Replacements in a nanobody designed against a Phocaeicola GIY-YIG nuclease family protein

Target, a GIY-YIG nuclease family protein from Phocaeicola: MLKEEHWSRLIKYLDKDNNDISPEINSIPDNKGGVYIFFIVGPTLPFIERYIAYIGRAQSTPYQNIRKRVKEYLRESNKVNGRHKIVELFKHWKDYLYLMYFECEDNERIVQLEGYLIHSILPPFNDDIPYKIEIKTPQKAF

Starting nanobody, numbered sequentially along the chain: EVQLVESGGGVVQPGGSLRLSCVASRISSGIYVDAWYRQTPGNQRDWLATIHRNGRLAYADSVKGRFTVSRDNAKNTVYLQMNSLRPEDTALYYCRDNTGLYWGQGTLVTVSS

Structure prediction before any mutation:
Amino acid sequence: MLKEEHWSRLIKYLDKDNNDISPEINSIPDNKGGVYIFFIVGPTLPFIERYIAYIGRAQSTPYQNIRKRVKEYLRESNKVNGRHKIVELFKHWKDYLYLMYFECEDNERIVQLEGYLIHSILPPFNDDIPYKIEIKTPQKAF
Amino acid sequence: EVQLVESGGGVVQPGGSLRLSCVASRISSGIYVDAWYRQTPGNQRDWLATIHRNGRLAYADSVKGRFTVSRDNAKNTVYLQMNSLRPEDTALYYCRDNTGLYWGQGTLVTVSS
């Protein structure tokens, strides 16, 4: 079951009018956890076609999955008390957001993979790395 | 290099059916066809359906219940069965691989009376 060895294709986050969640987000599994990356894509920096803006995870549980979790970001971005960096990401870049995801049912591995990627890449819209994450060599994520 | 080739498009009356095929060749490890899109002139390609590696299916609301995607792994082929076709389904239909690097050339579907 843990044989999803490839990241998804890029999926635009918002629809054609940049008002609502893109219909293609519904292609994301609604019964699997995993790790996802928000990218900024478009005519931005001269040497970068895709800029890694934010990395997050969804646990694989009856109440949480990748599809559900990624949809929450648009709602959070509109809240007065939303996380500052998420609000700033959407304020400046929402029309250019894309995501990729990696399915995983092993919640311990999901946490480890997210932590490894955040620590290795240091995306500008993530908060600081949690002080207690022990990062181990990923076995089949790469 | 991976090649994707769509076929099966044509002219059909409203209410009719068509079955599209997407054949992949020169496949690298871990690459497979997983999705269908369509495009009308002047617009971006619209996602229609995805078939996950484990066989789970997802559809856009506009085609749910009318279109069915399936896969024949032995032939590296993905199909799109289109039933109850409507004039608004007229478009160029594309398949795509799981990485997003490869598209087919498209097959034209025209639904007109």

All structures and binding effects described here came from computation, not from experiment.

1. The first mutant combined G30N in the binder's CDR1 with A58S in CDR2. The G30 backbone had hydrogen-bonded to target H6, and A58 had rested against S27 in a target helix. The predicted verdict for binding was severe impairment. No reliable docking emerged, so neither replacement could be singled out, and the starting design remained the parent sequence.

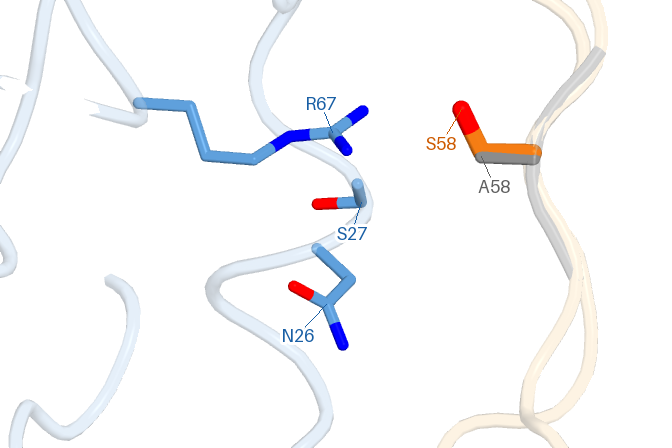
A58S beside target N26, S27 and R67, with the old side chain gray, the new one orange and target residues blue. The close-ups each come from a single predicted structure, whose polar contacts are dashed; the text goes by what most predictions agree on, which may be fewer bonds.

2. A35Q lengthened a CDR1 residue that had only grazed target R9. Put simply, the binder was predicted to stick far less tightly. The model found no dependable placement, perhaps because glutamine crowded a space suited to a methyl group.

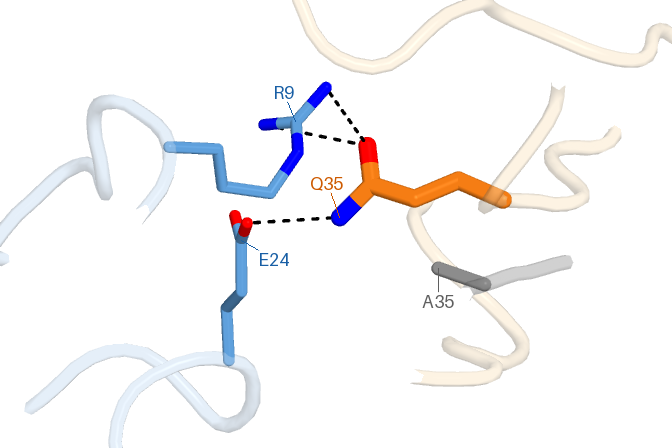
A35Q with target R9 and E24.

3. G30N was tested alone, at the glycine whose backbone had bonded to target H6. Modeling suggested that the binder lost affinity. Its position became uncertain; in this background, the loop may have depended on glycine's flexibility.

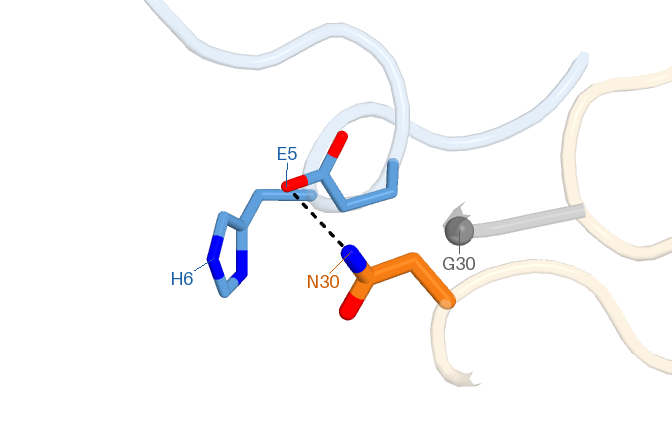
G30N with target E5 and H6.

4. A58I came with two CDR3 replacements, R96K and T99L. A58 had contacted target S27, R96 had pressed against the like-charged target R9, and T99 had brushed that same arginine. Introducing the three sharply lowered predicted affinity. No convincing complex formed. Lysine kept the positive charge near R9 and the other two added bulk, but their effects could not be separated.

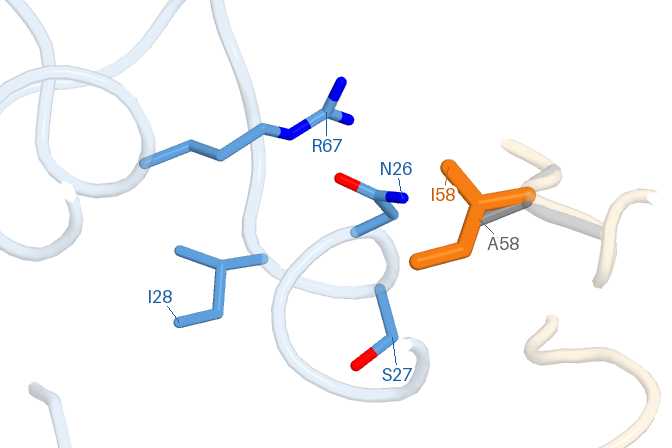
A58I with target N26, S27, I28 and R67.

5. This mutant carried G30S, H52Q and A58S. G30 had bonded to target H6 and A58 had touched target S27, while H52 in CDR2 had hydrogen-bonded to the S27 backbone and leaned on target P29. Adding these replacements was expected to make binding much weaker. The binder had no settled position, possibly because all three contact points were disturbed together. The parent sequence was still unchanged.

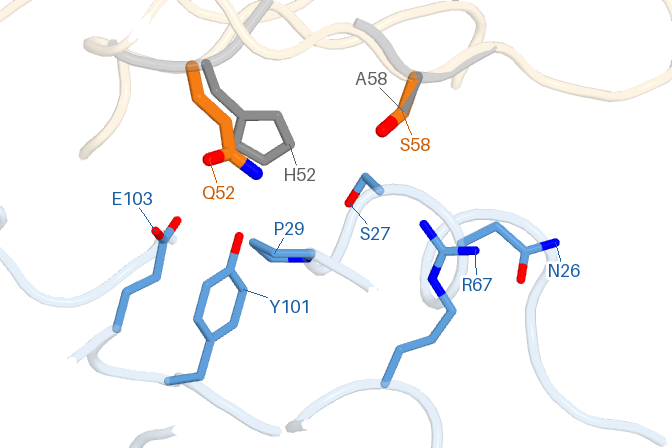
H52Q and A58S with target N26, S27, P29, R67, Y101 and E103.

6. G30N and A58S, at the contacts with target H6 and S27, were joined by R96A, which removed the arginine lying against target R9. The predicted verdict was a large improvement, and this mutant became the parent sequence. The binder shifted: N30 only skimmed H6, S58 still met S27, and A96 scarcely reached R9. Binder N98 lost its backbone bond to R9, but binder D34, A35 and Y37 now packed against that residue. Only R96A distinguished this mutant from the first, so it made the difference in this background, probably by relieving repulsion and leaving room for R9.

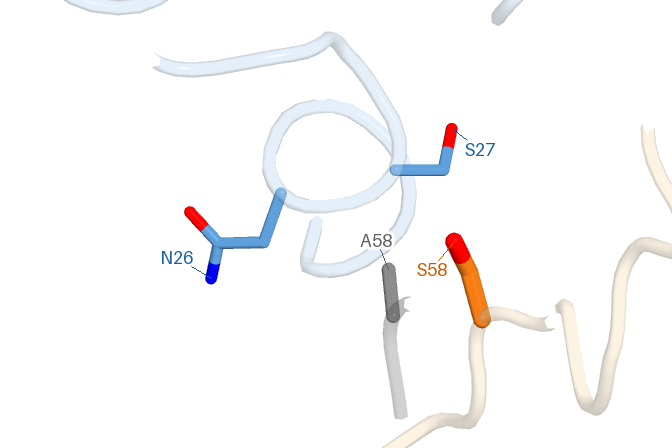
A58S with target N26 and S27.

7. A96E and L101F altered CDR3, where A96 had lightly touched target R9 and L101 had lain against R50 in a target strand. Put simply, the pair was predicted to loosen the binder's hold greatly. No trustworthy arrangement was found. Glutamate might have complemented R9 in charge, but either larger side chain could have been a poor fit.

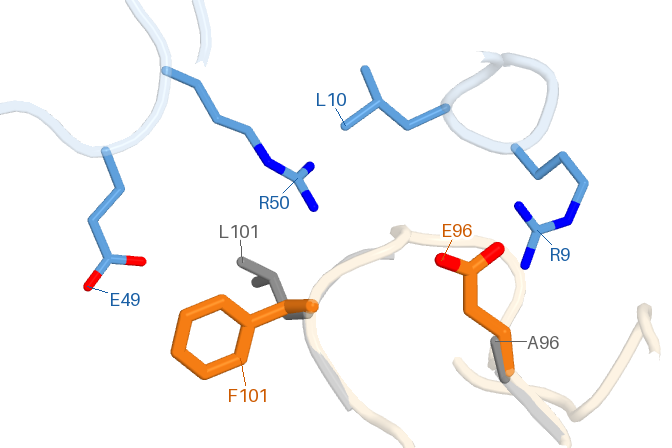
L101F and A96E with target R9, L10, E49 and R50.

8. N30Q, D34E and D97W were made together. N30 had grazed target H6, D34 in CDR1 had packed and formed a salt bridge with target R9, and D97 in CDR3 had made a backbone hydrogen bond to R9. Modeling suggested a heavy loss of affinity. The docking was unresolved; a longer acid or a bulky indole may have upset the fit around R9.

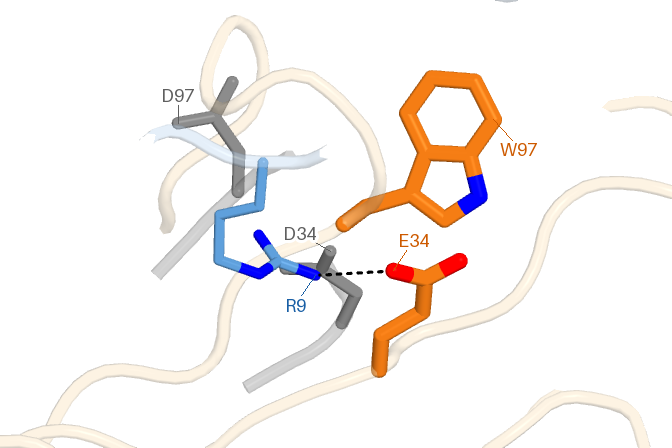
D34E and D97W with target R9.

9. D97E added one methylene to the residue with the backbone bond to target R9. Introducing it raised predicted affinity, and it was carried into the parent sequence. The backbone bond persisted, while binder N98 gained packing against R9 and binder L101 against target E49. Since the charge was unchanged, the benefit probably came from how CDR3 settled.

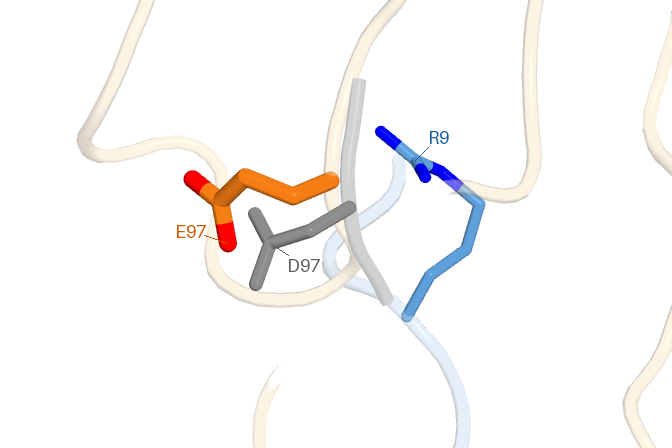
D97E with target R9.

10. Y32F in CDR1 was paired with R53Q in CDR2. Y32 had brushed target W7, and R53 had formed a salt bridge with target E4 and packed against target H6. Adding the pair was expected to leave binding about the same. F32 made no lasting contact, Q53 packed and hydrogen-bonded with H6, and binder L101 left target E49. The new bond may have offset the lost salt bridge. Neither replacement was kept.

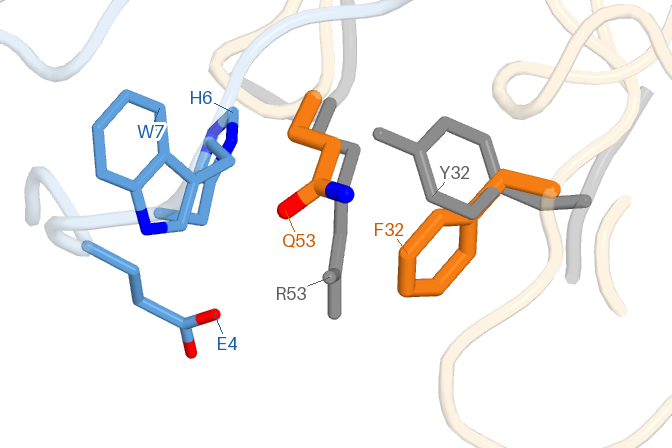
R53Q and Y32F with target E4, H6 and W7.

11. T99Y put an aromatic ring on a CDR3 residue that had made a backbone hydrogen bond to target R50. The predicted verdict was impairment. Y99 kept that bond and reached target M100, while binder L101 lost its contact with target E49. The added packing brought no net benefit, perhaps because the ring strained the loop.

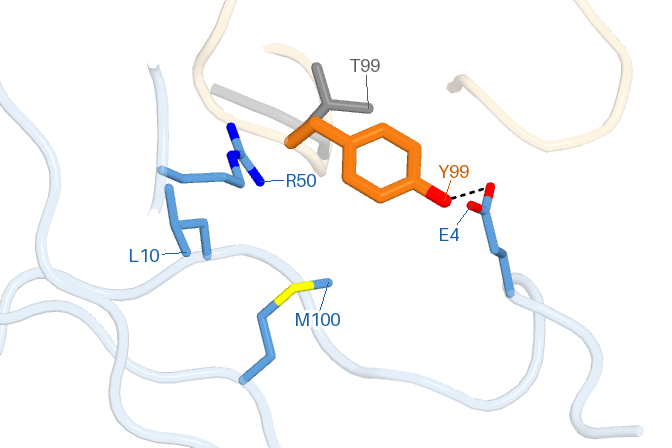
T99Y with target E4, L10, R50 and M100.

12. R56H in CDR2 accompanied T99V. R56 had hydrogen-bonded to the backbone of target S27 and lain against target P29; T99 had bonded to target R50. Put simply, this mutant was predicted to stick much less tightly. It could not be placed with confidence. Histidine may have lacked arginine's reach, although the loss of threonine's hydroxyl could also have mattered.

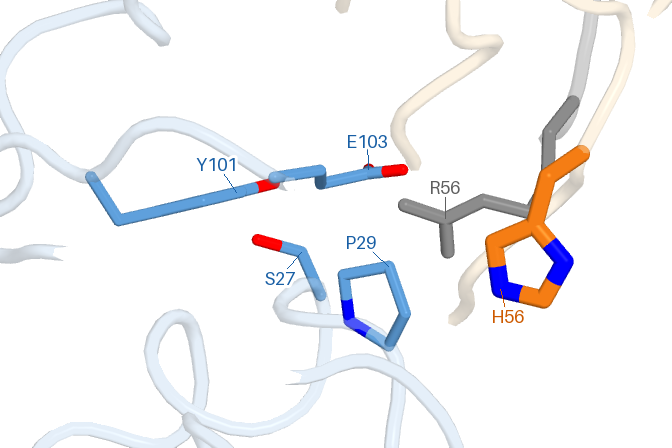
R56H with target S27, P29, Y101 and E103.

13. H52Q was combined with A96R. H52 had packed against target S27, and A96 had just touched target R9. Modeling suggested that affinity fell steeply. No stable docking was identified. Renewed repulsion with R9 would agree with mutant 6, but H52Q was never tested alone and may have contributed.

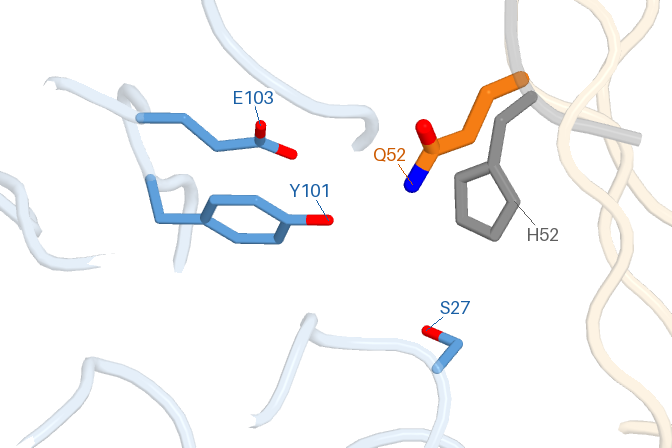
H52Q with target S27, Y101 and E103.

14. S29K and Y32N changed CDR1, where S29 had made no consistent target contact and Y32 had only grazed target W7. Introducing them raised predicted affinity, and both entered the parent sequence. Neither new residue engaged the target steadily, and binder L101 lost its packing with target E49, so the contacts did not explain the gain.

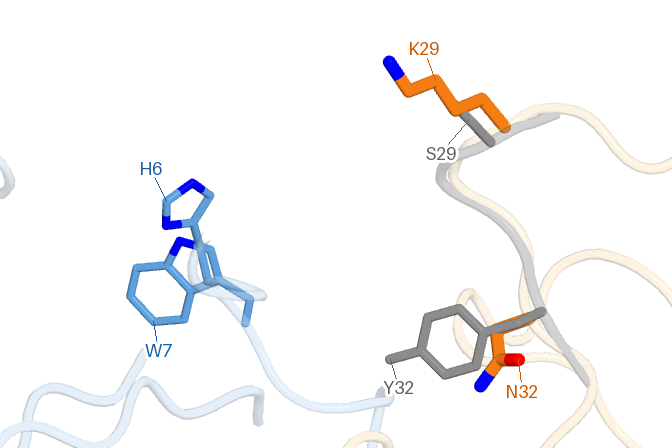
Y32N and S29K with target H6 and W7.

15. N98V, G100K and L101I all fell in CDR3. N98 had packed against target R9 and shared a backbone-to-backbone hydrogen bond with target L10. G100 had brushed target R50, and L101 had rested on it. Adding the three was expected to make binding far weaker. No credible pose resulted. Two beta-branched residues may have distorted the loop, or the lysine may have been repelled by the target's arginines.

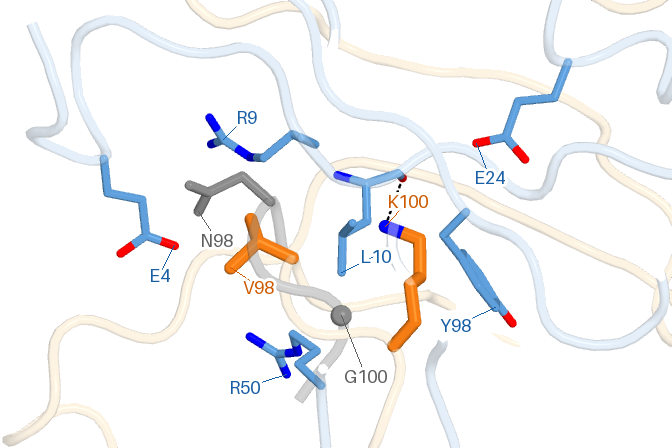
N98V and G100K with target E4, R9, L10, E24, R50 and Y98.

16. G100D placed an acid at the glycine that had lightly touched target R50. The predicted verdict was severe impairment, even though D100 formed a salt bridge with target R9. The loop may have needed glycine's small size or backbone freedom more than another ion pair.

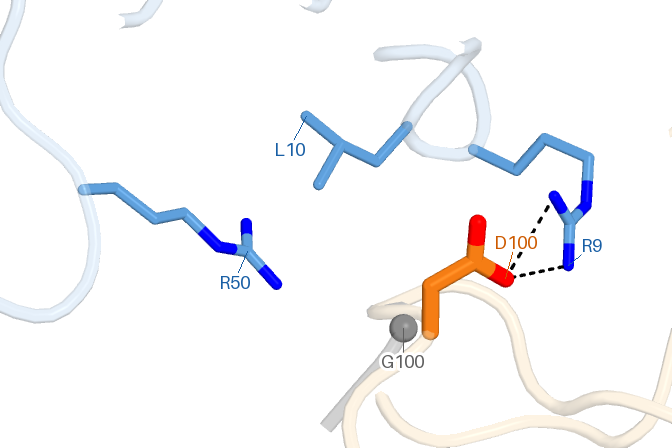
G100D with target R9, L10 and R50.

17. R53H replaced the CDR2 arginine that, in this parent sequence, had packed against target E5. Put simply, the binder was predicted to stick much as before. H53 hydrogen-bonded to target H6 and the target E4 backbone and packed against H6, while binder H52 regained its bond to the target S27 backbone. As in mutant 10, one polar arrangement seemed to substitute for another. The replacement was not kept.

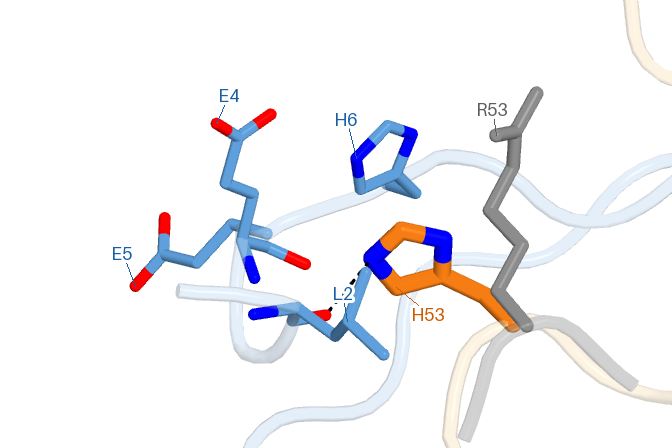
R53H with target L2, E4, E5 and H6.

The best design was mutant 14, carrying S29K, G30N, Y32N, A58S, R96A and D97E. It had a confidently modeled interface and was predicted to bind far better than the start.

Final sequence: EVQLVESGGGVVQPGGSLRLSCVASRISKNINVDAWYRQTPGNQRDWLATIHRNGRLSYADSVKGRFTVSRDNAKNTVYLQMNSLRPEDTALYYCAENTGLYWGQGTLVTVSS

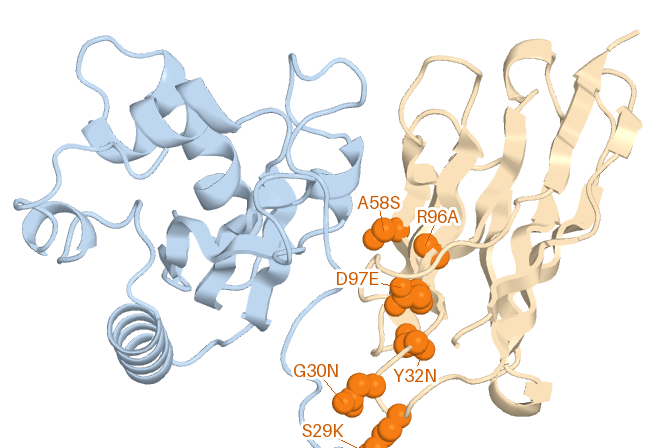
The whole final complex, with the target pale blue, the binder pale orange and side chains that differ from the start as orange spheres.

The predictions favored a binder built around target R9: an acidic D34 for the salt bridge, a small A35, an aromatic Y37 hydrogen-bonding to both R9 and target E24, and a small, uncharged residue at 96. In CDR3 they favored glutamate over aspartate at 97, with N98 pairing with the target L10 backbone, a flexible G100, and T99 and L101 meeting target R50. Binder H52, R56 and S58 gathered around target S27. The framework also contributed, although it was never varied: W47 covered target P23, E24 and S27, while Q44 and the acidic D46 held target K16. Position 53 tolerated several polar side chains, and K29 with N32 was favored without direct contact.

The predictions argued against positive charge at binder position 96 and against enlarging A35, T99 or G100. An extra contact, even a salt bridge, did not by itself improve predicted binding.